The target was DNA-directed RNA polymerase subunit alpha from Planctomycetota, possibly a single domain of it.

Target sequence: MARTRIPLDQQWVAEQKKTRMLASAVAELELDVRTVNGLEEAGVLYVSELIELTRAELDRIPNFGSKSVERIIQVLGEHGLALRSSWSSPAR

Starting nanobody, numbered sequentially along the chain: EVQLVESGGGTVQPGGSLRLSCEVSGTFFRIFMAGWDRQAPGKQRELVATIYNGDFAFYADSVKGRFAISRDKDKNTVYLEMNNLKPEDTAVYYCDVSWRYPGEIVVETSWGQGTQVTVSS

The two are predicted to dock like this:
């Protein structure tokens, strides 16, 4: 039986990487231990949860420094992800 | 999916207090965050307060110092204590919950049907 190869699709590969990242724990991000601990104490355990927060919400996490927030934004951006842009009523 | 039942609304005089409750039931892996929205007649719905699983909370400027959001994880219930109520707080208040199905990565959001709060003399 001939070996079948799935065509390489750069767009498909990028979407699989995002999906895997969304399922990842925040502890798996390239963040320092202090930042990871702060997220977990605030109850943010997964990347899919982290992206539901705004910058303003992150800035208010107790003992969370501005460097921690900036690093989170940077790491998310490296994976094509971003924080929620504004604190507003959830869309239906 | 989840179901939300709000209660505790009513009519009070200015300066009065009410405690809203939102009981969450249904199938979910984890409730990540919950909150209260409100909508006055002829106005857009606005977010009032949000509470996260770690009990960290965030408030609209108009209610800071007067409202307190909390929850009881054992009862899957979210509360909004409203103190020093003003006529401008008159609205239908909706509970919202962000949650996930077991085995899924996407966060889903659900709302209740609302409870009326009226502040009048």
């Amino acid at each position: 039986m001939a070996r079948t190869r799935i065509p390489l699709d750069q767009q498909w590969v990028a979407e699989q990487k995002k999906t895997r990242m969304l399922a990842s724990a925040v502890a798996e991000l390239e963040l320092d231990v202090r930042t990871v601990n702060g997220l977990e104490e605030a109850g943010v355990l997964y990347v899919s949860e982290l992206i539901e927060l705004t910058r303003a919400e992150l800035d208010r996490i107790p003992n969370f420094g501005s460097k921690s927030v900036e690093r989170i934004i940077q790491v998310l951006g490296e994976h094509g992800l971003a924080l929620r842009s504004s604190w507003s009523s959830p869309a239906r | 999916e989840v179901q939300l039942v709000e209660s505790g609304g009513g009519t009070v005089q200015p300066g009065g207090s009410l405690r809203l409750s939102c009981e969450v039931s249904g199938t979910f892996f984890r409730i990540f965050m919950a909150g209260w929205d409100r909508q006055a007649p002829g106005k857009q719905r606005e977010l009032v307060a949000t509470i996260y699983n770690g009990d960290f909370a965030f408030y609209a400027d108009s209610v800071k110092g007067r409202f307190a959001i909390s929850r009881d994880k054992d009862k899957n219930t979210v509360y909004l204590e409203m103190n020093n109520l003003k006529p401008e707080d008159t609205a239908v208040y909706y509970c919202d919950v962000s949650w996930r199905y077991p085995g899924e990565i996407v966060v889903e959001t659900s709302w209740g049907q609302g409870t009326q709060v009226t502040v009048s003399s």

Every structure and change in binding described here was computed, not measured.

## Candidate 1: F58Y

Once F58Y was in the binder's CDR2, predicted affinity was far lower. Phe58 had rested against the target's Ala56, Glu57, Arg60 and Trp87, whereas the tyrosine variant could not be placed reliably. Perhaps those surroundings left no room for a hydroxyl. The starting sequence remained the working design.

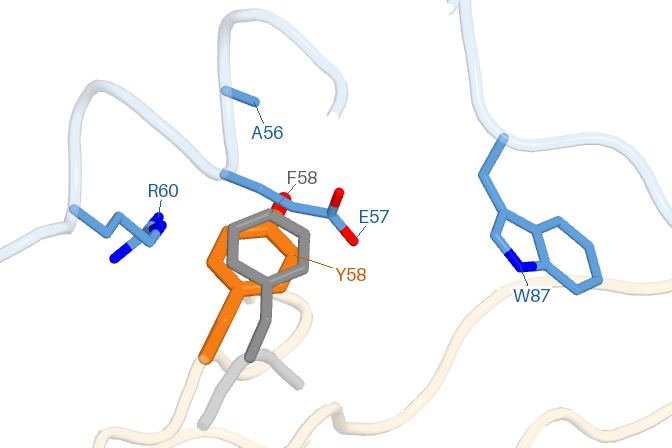
F58Y near target Ala56, Glu57, Arg60 and Trp87, with the old side chain gray, the new one orange and target residues blue. The close-ups each come from a single predicted structure, whose polar contacts are dashed; a bond that most other predictions lack is treated as absent in the text.

## Candidate 2: R30I

R30I, in CDR1, greatly weakened predicted binding and was dropped. Arg30 had formed a salt bridge with the target's Glu49, hydrogen-bonded to its Gly43 backbone and touched Leu45. Isoleucine can make neither polar interaction, which may explain why no convincing complex emerged.

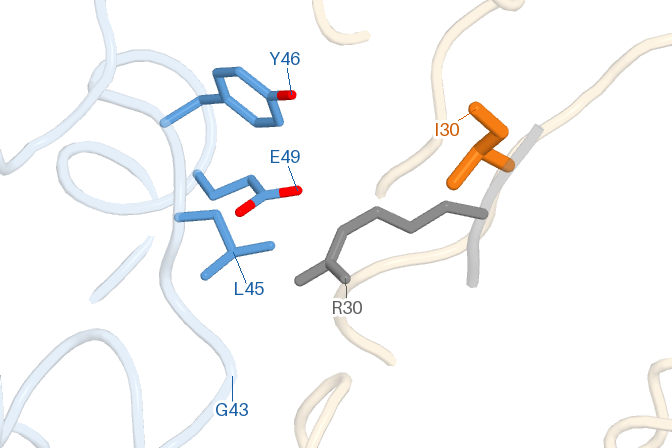
R30I beside target Gly43, Leu45, Tyr46 and Glu49.

## Candidate 3: G54N and V107A

With G54N in CDR2 and V107A in CDR3, the predicted outlook was strongly negative. Gly54 had shared a backbone hydrogen bond with target Ala42, and Val107 had leaned on target Glu52. The variant's position was uncertain, and this pair alone could not tell us which mutation mattered. Neither was kept.

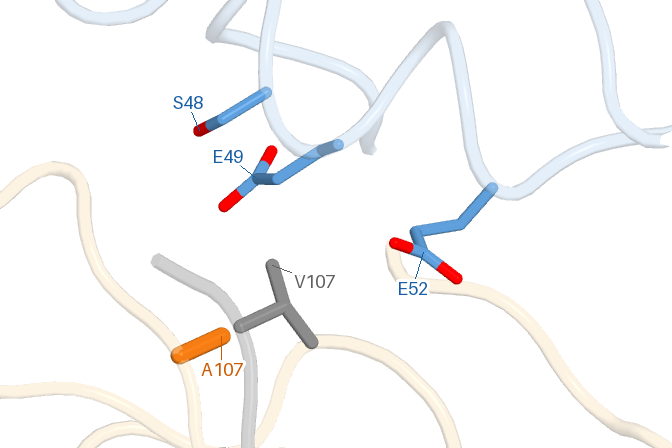
V107A laid onto the earlier design's pose, near target Ser48, Glu49 and Glu52.

## Candidate 4: S98K and V107A

Carrying S98K and V107A in CDR3, the binder outperformed the working design in the prediction and replaced it. Ser98 had made no lasting contact. Lys98 reached the target's Glu57 in a salt bridge, hydrogen-bonded to the Glu52 backbone and lay against Glu52 and Leu53, though it also approached the positive Arg84. Ala107 still touched Glu52.

The binder shifted as well, bringing its Met33 onto target Leu53 and Glu57 while its Asp37 lost a hydrogen bond to target Ser89. Lysine plausibly suited this acidic patch, but we cannot divide the credit between the mutations.

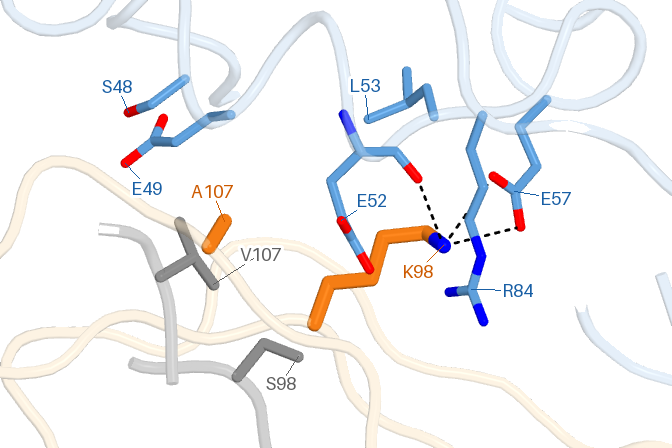
S98K and V107A among target Ser48, Glu49, Glu52, Leu53, Glu57 and Arg84.

## Candidate 5: R100L

As a variant of the working design, R100L in CDR3 was a weaker predicted binder, so it was set aside. Arg100 had touched target Tyr46 and formed a salt bridge with Glu49. Leucine kept only the Tyr46 contact. The loss probably came from giving up that bridge with nothing to compensate.

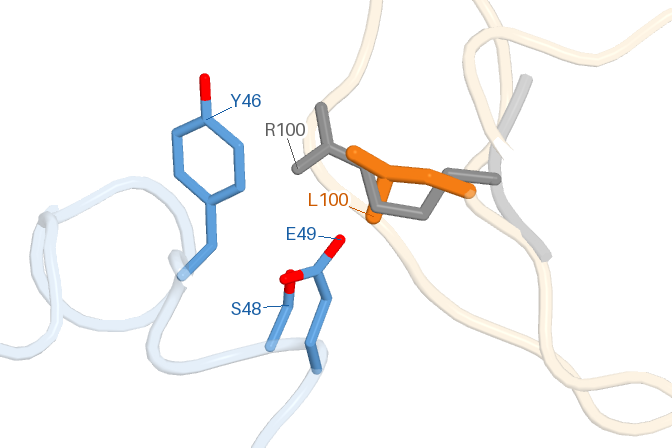
R100L beside target Tyr46, Ser48 and Glu49.

## Candidate 6: F32I and I105D

With F32I in CDR1 and I105D in CDR3, computed affinity fell sharply, and both were discarded. Phe32 had lain against target Glu49. Ile105 had covered the target's Thr19, Leu22 and Ala23, with its backbone bonded to Ser48. No dependable binding arrangement was found. A charge on that largely nonpolar patch could be costly, but so could losing the aromatic ring.

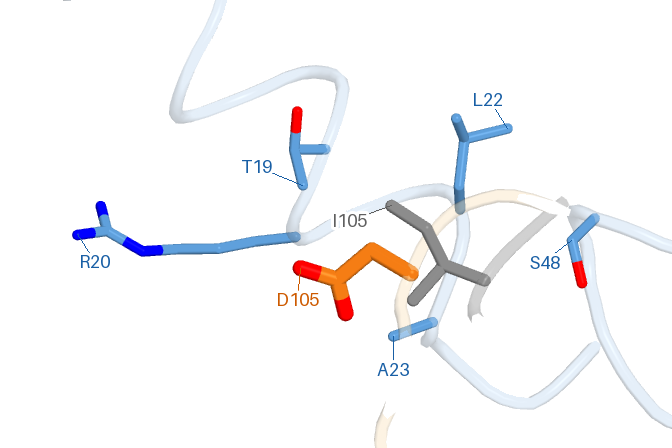
I105D near target Thr19, Arg20, Leu22, Ala23 and Ser48.

## Candidate 7: A107L

A107L severely weakened modelled binding and was not retained. Ala107 had sat against target Glu52, and with leucine the model could not settle on a complex. I would infer that space there was tight.

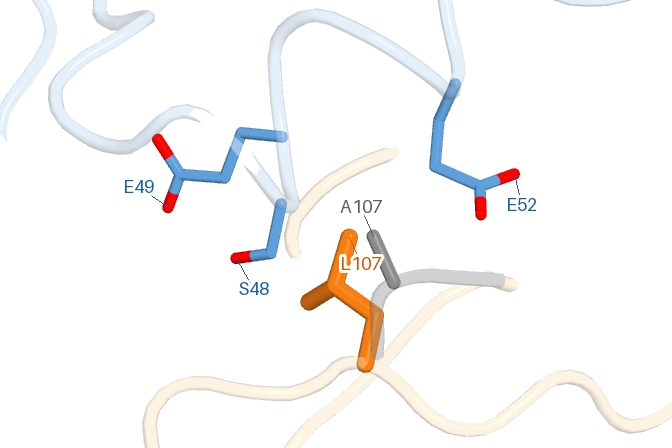
A107L near target Ser48, Glu49 and Glu52.

## Candidate 8: F58Y

For F58Y on the current background, the predicted outlook was positive, and it joined the working design. Both rings touched only target Arg60, while the binder's Trp111 moved from target Arg84 to Trp87. These contacts do not clearly explain the gain.

Notice that this same mutation had fared very badly in the starting sequence. The shift in candidate 4 may have left position 58 less enclosed, with room for the hydroxyl.

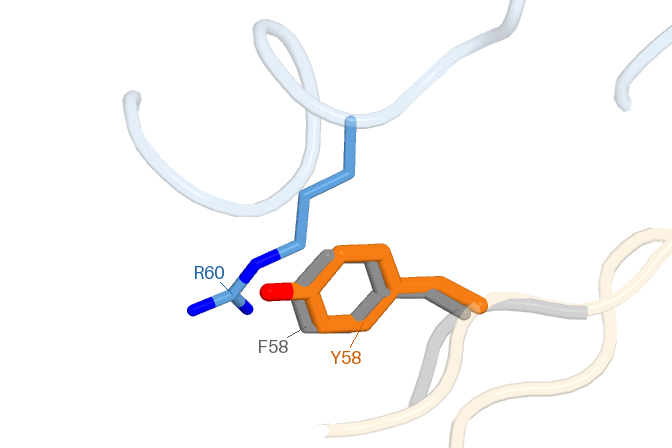
F58Y beside target Arg60.

## Candidate 9: N53Y

The binder carrying N53Y in CDR2 was predicted to outperform the working design, and took its place. Asn53 had only grazed the target's Glu41, Ala42 and Gly43. Tyr53 made a backbone-to-backbone hydrogen bond with Ala42, and neighbouring Gly54 regained its own. The binder's Phe32 also returned to target Leu53. Since the new bonds involved the main chain, tyrosine may have helped by positioning the loop.

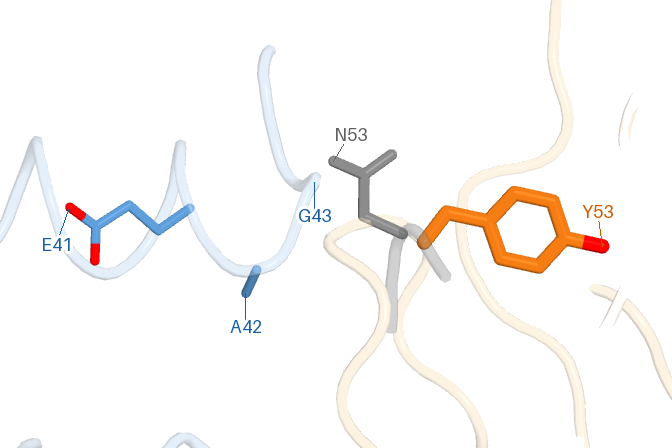
N53Y beside target Glu41, Ala42 and Gly43.

## Candidate 10: K98Y

The K98Y variant was a much weaker binder by prediction, so lysine stayed. Tyrosine made plenty of contacts, touching target Glu52 and hydrogen-bonding to Glu57, Arg84 and Arg92. But the salt bridge to Glu57 was gone, as were the bonds from Lys98 and from the binder's Thr109 backbone to Glu52. Neutral hydrogen bonds apparently could not replace a well-placed positive charge.

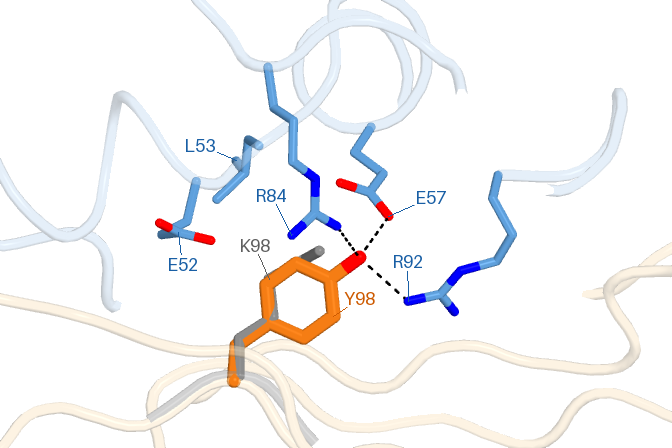
K98Y among target Glu52, Leu53, Glu57, Arg84 and Arg92.

## Candidate 11: F56I

Once F56I was in CDR2, expected affinity was much lower, and phenylalanine was retained. Its ring had spanned target Ala42, Ile61 and Pro62, whereas isoleucine reached only Pro62. The binder's Gly54 also lost its bond to Ala42, and its Phe32 left target Glu52 and Leu53. The broad ring seemed to support the surrounding interface in a way that a smaller, branched side chain could not.

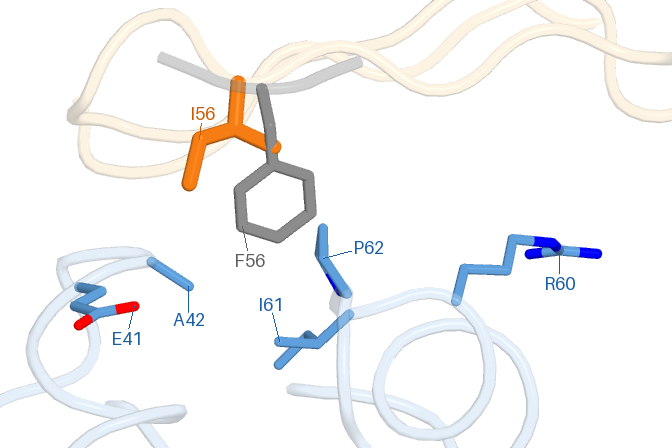
F56I near target Glu41, Ala42, Arg60, Ile61 and Pro62.

## Candidate 12: G54F

G54F cut predicted binding heavily and was left behind. Phenylalanine touched target Glu41 but gave up glycine's backbone bond to Ala42. The binder's Phe56 lost target Ile61, and its Phe32 again left Glu52 and Leu53. A side chain here probably disturbed the loop's close approach.

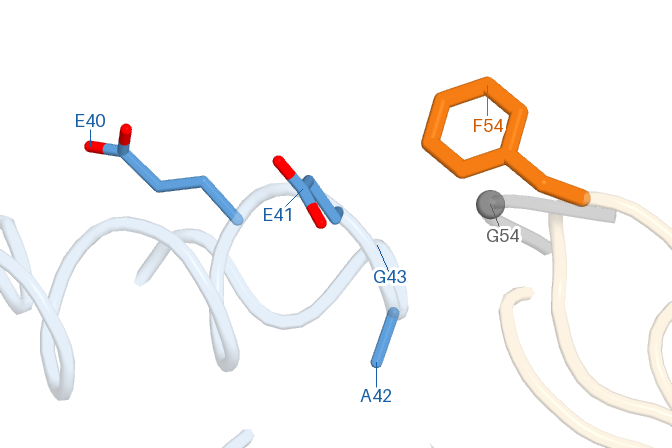
G54F near target Glu40, Glu41, Ala42 and Gly43.

## Candidate 13: G54E

For G54E, the computed outlook was strongly negative, and glycine stayed. Glutamate lost the bond to target Ala42 and found no stable partner. Asparagine, phenylalanine and glutamate had now all appeared here in much poorer candidates, although asparagine was never tested alone. Such different chemistries suggest a need for glycine's small size or backbone freedom.

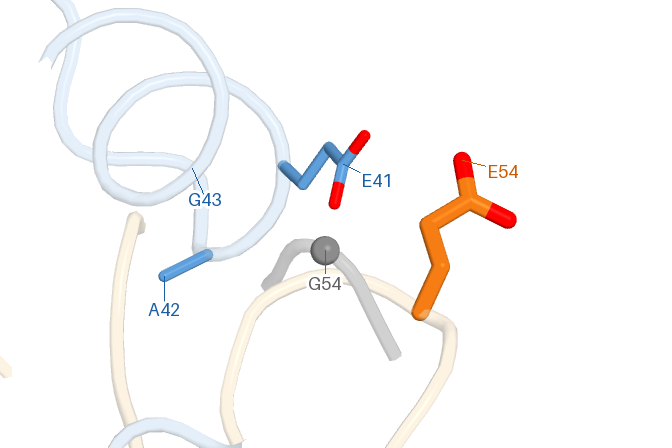
G54E near target Glu41, Ala42 and Gly43.

## Candidate 14: R30Y and Y58F

Carrying R30Y and Y58F, the binder fell far short of the working design in the prediction, and neither mutation was adopted. Tyr30 hydrogen-bonded to target Glu49 but lacked arginine's salt bridge and its contacts with Gly43 and Leu45. Phe58 still touched target Arg60. Losing Arg30 would fit candidate 2, but the reversion also undid an earlier gain, so both may have contributed.

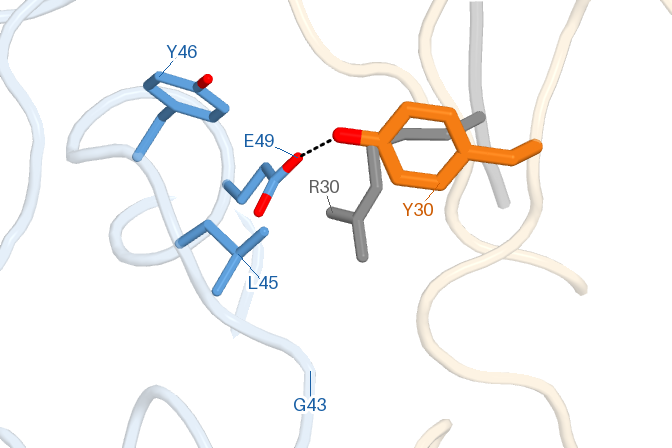
R30Y beside target Gly43, Leu45, Tyr46 and Glu49.

## Candidate 15: R100S and E104G

The variant with R100S and E104G in CDR3 was a stronger predicted binder and became the working design. Serine only brushed target Glu49, giving up arginine's salt bridge there and its contacts with Tyr46 and Ser48. Glu104 had lacked a steady partner, whereas Gly104 bonded to Ser48 through its backbone. The binder's Phe29 also settled on Tyr46.

So Arg100 was dispensable in this combination. Added flexibility, or one less negative charge near an acidic surface, may have compensated, though neither mutation was tested alone.

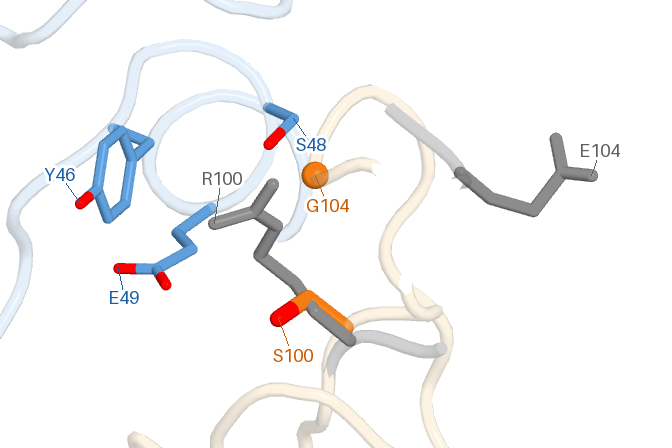
R100S and E104G near target Tyr46, Ser48 and Glu49.

## Candidate 16: A107K

With A107K, predicted affinity dropped steeply, and alanine was kept. You might expect lysine to pair with target Glu52, but it lost alanine's contact there and made no stable replacement. Backbone bonds from the binder's Thr109 to Glu52 and from its Tyr53 to target Ala42 also disappeared. As with leucine, the side chain was probably too large.

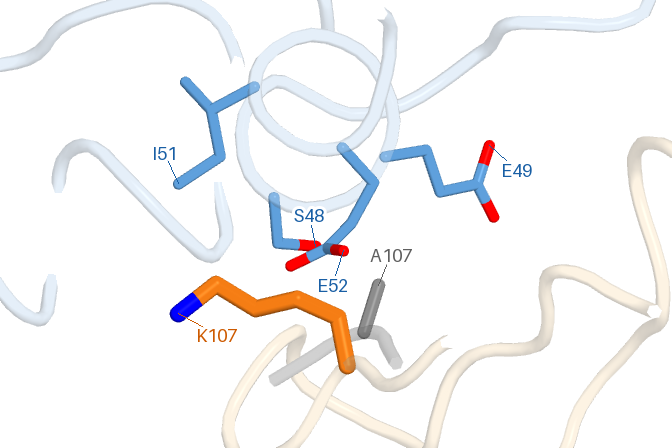
A107K near target Ser48, Glu49, Ile51 and Glu52.

## The resulting design and the target's preferences

Candidate 15 was the best overall, carrying N53Y, F58Y, S98K, R100S, E104G and V107A. It was predicted to bind far better than the starting nanobody, with a confidently modelled interface.

Final sequence: EVQLVESGGGTVQPGGSLRLSCEVSGTFFRIFMAGWDRQAPGKQRELVATIYYGDFAYYADSVKGRFAISRDKDKNTVYLEMNNLKPEDTAVYYCDVKWSYPGGIVAETSWGQGTQVTVSS

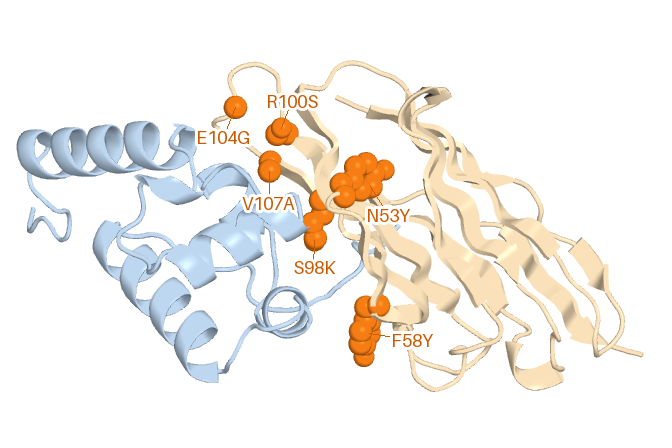
The whole final complex, with the target pale blue, the binder pale orange and side chains that differ from the start as orange spheres.

What did this target want? The predictions favored positive charges at particular sites: binder Arg30 facing target Glu49, and binder Lys98 facing target Glu57. In CDR2, they favored Tyr53 and Gly54 holding the backbone against target Ala42, with the ring of Phe56 over target Ile61 and Pro62. Tyrosine at binder position 58 was preferred only after the binder had shifted.

In CDR3, they favored a small residue at 107 against target Glu52, and Ser100 paired with Gly104 near target Ser48. The binder's Phe32 and Ile105 seemed worth preserving, though they were only changed together.

The predictions argued against replacing Arg30 or Lys98 with neutral residues, trading the ring at 56 for isoleucine, adding a side chain at 54, or putting bulk at 107, even with a complementary charge.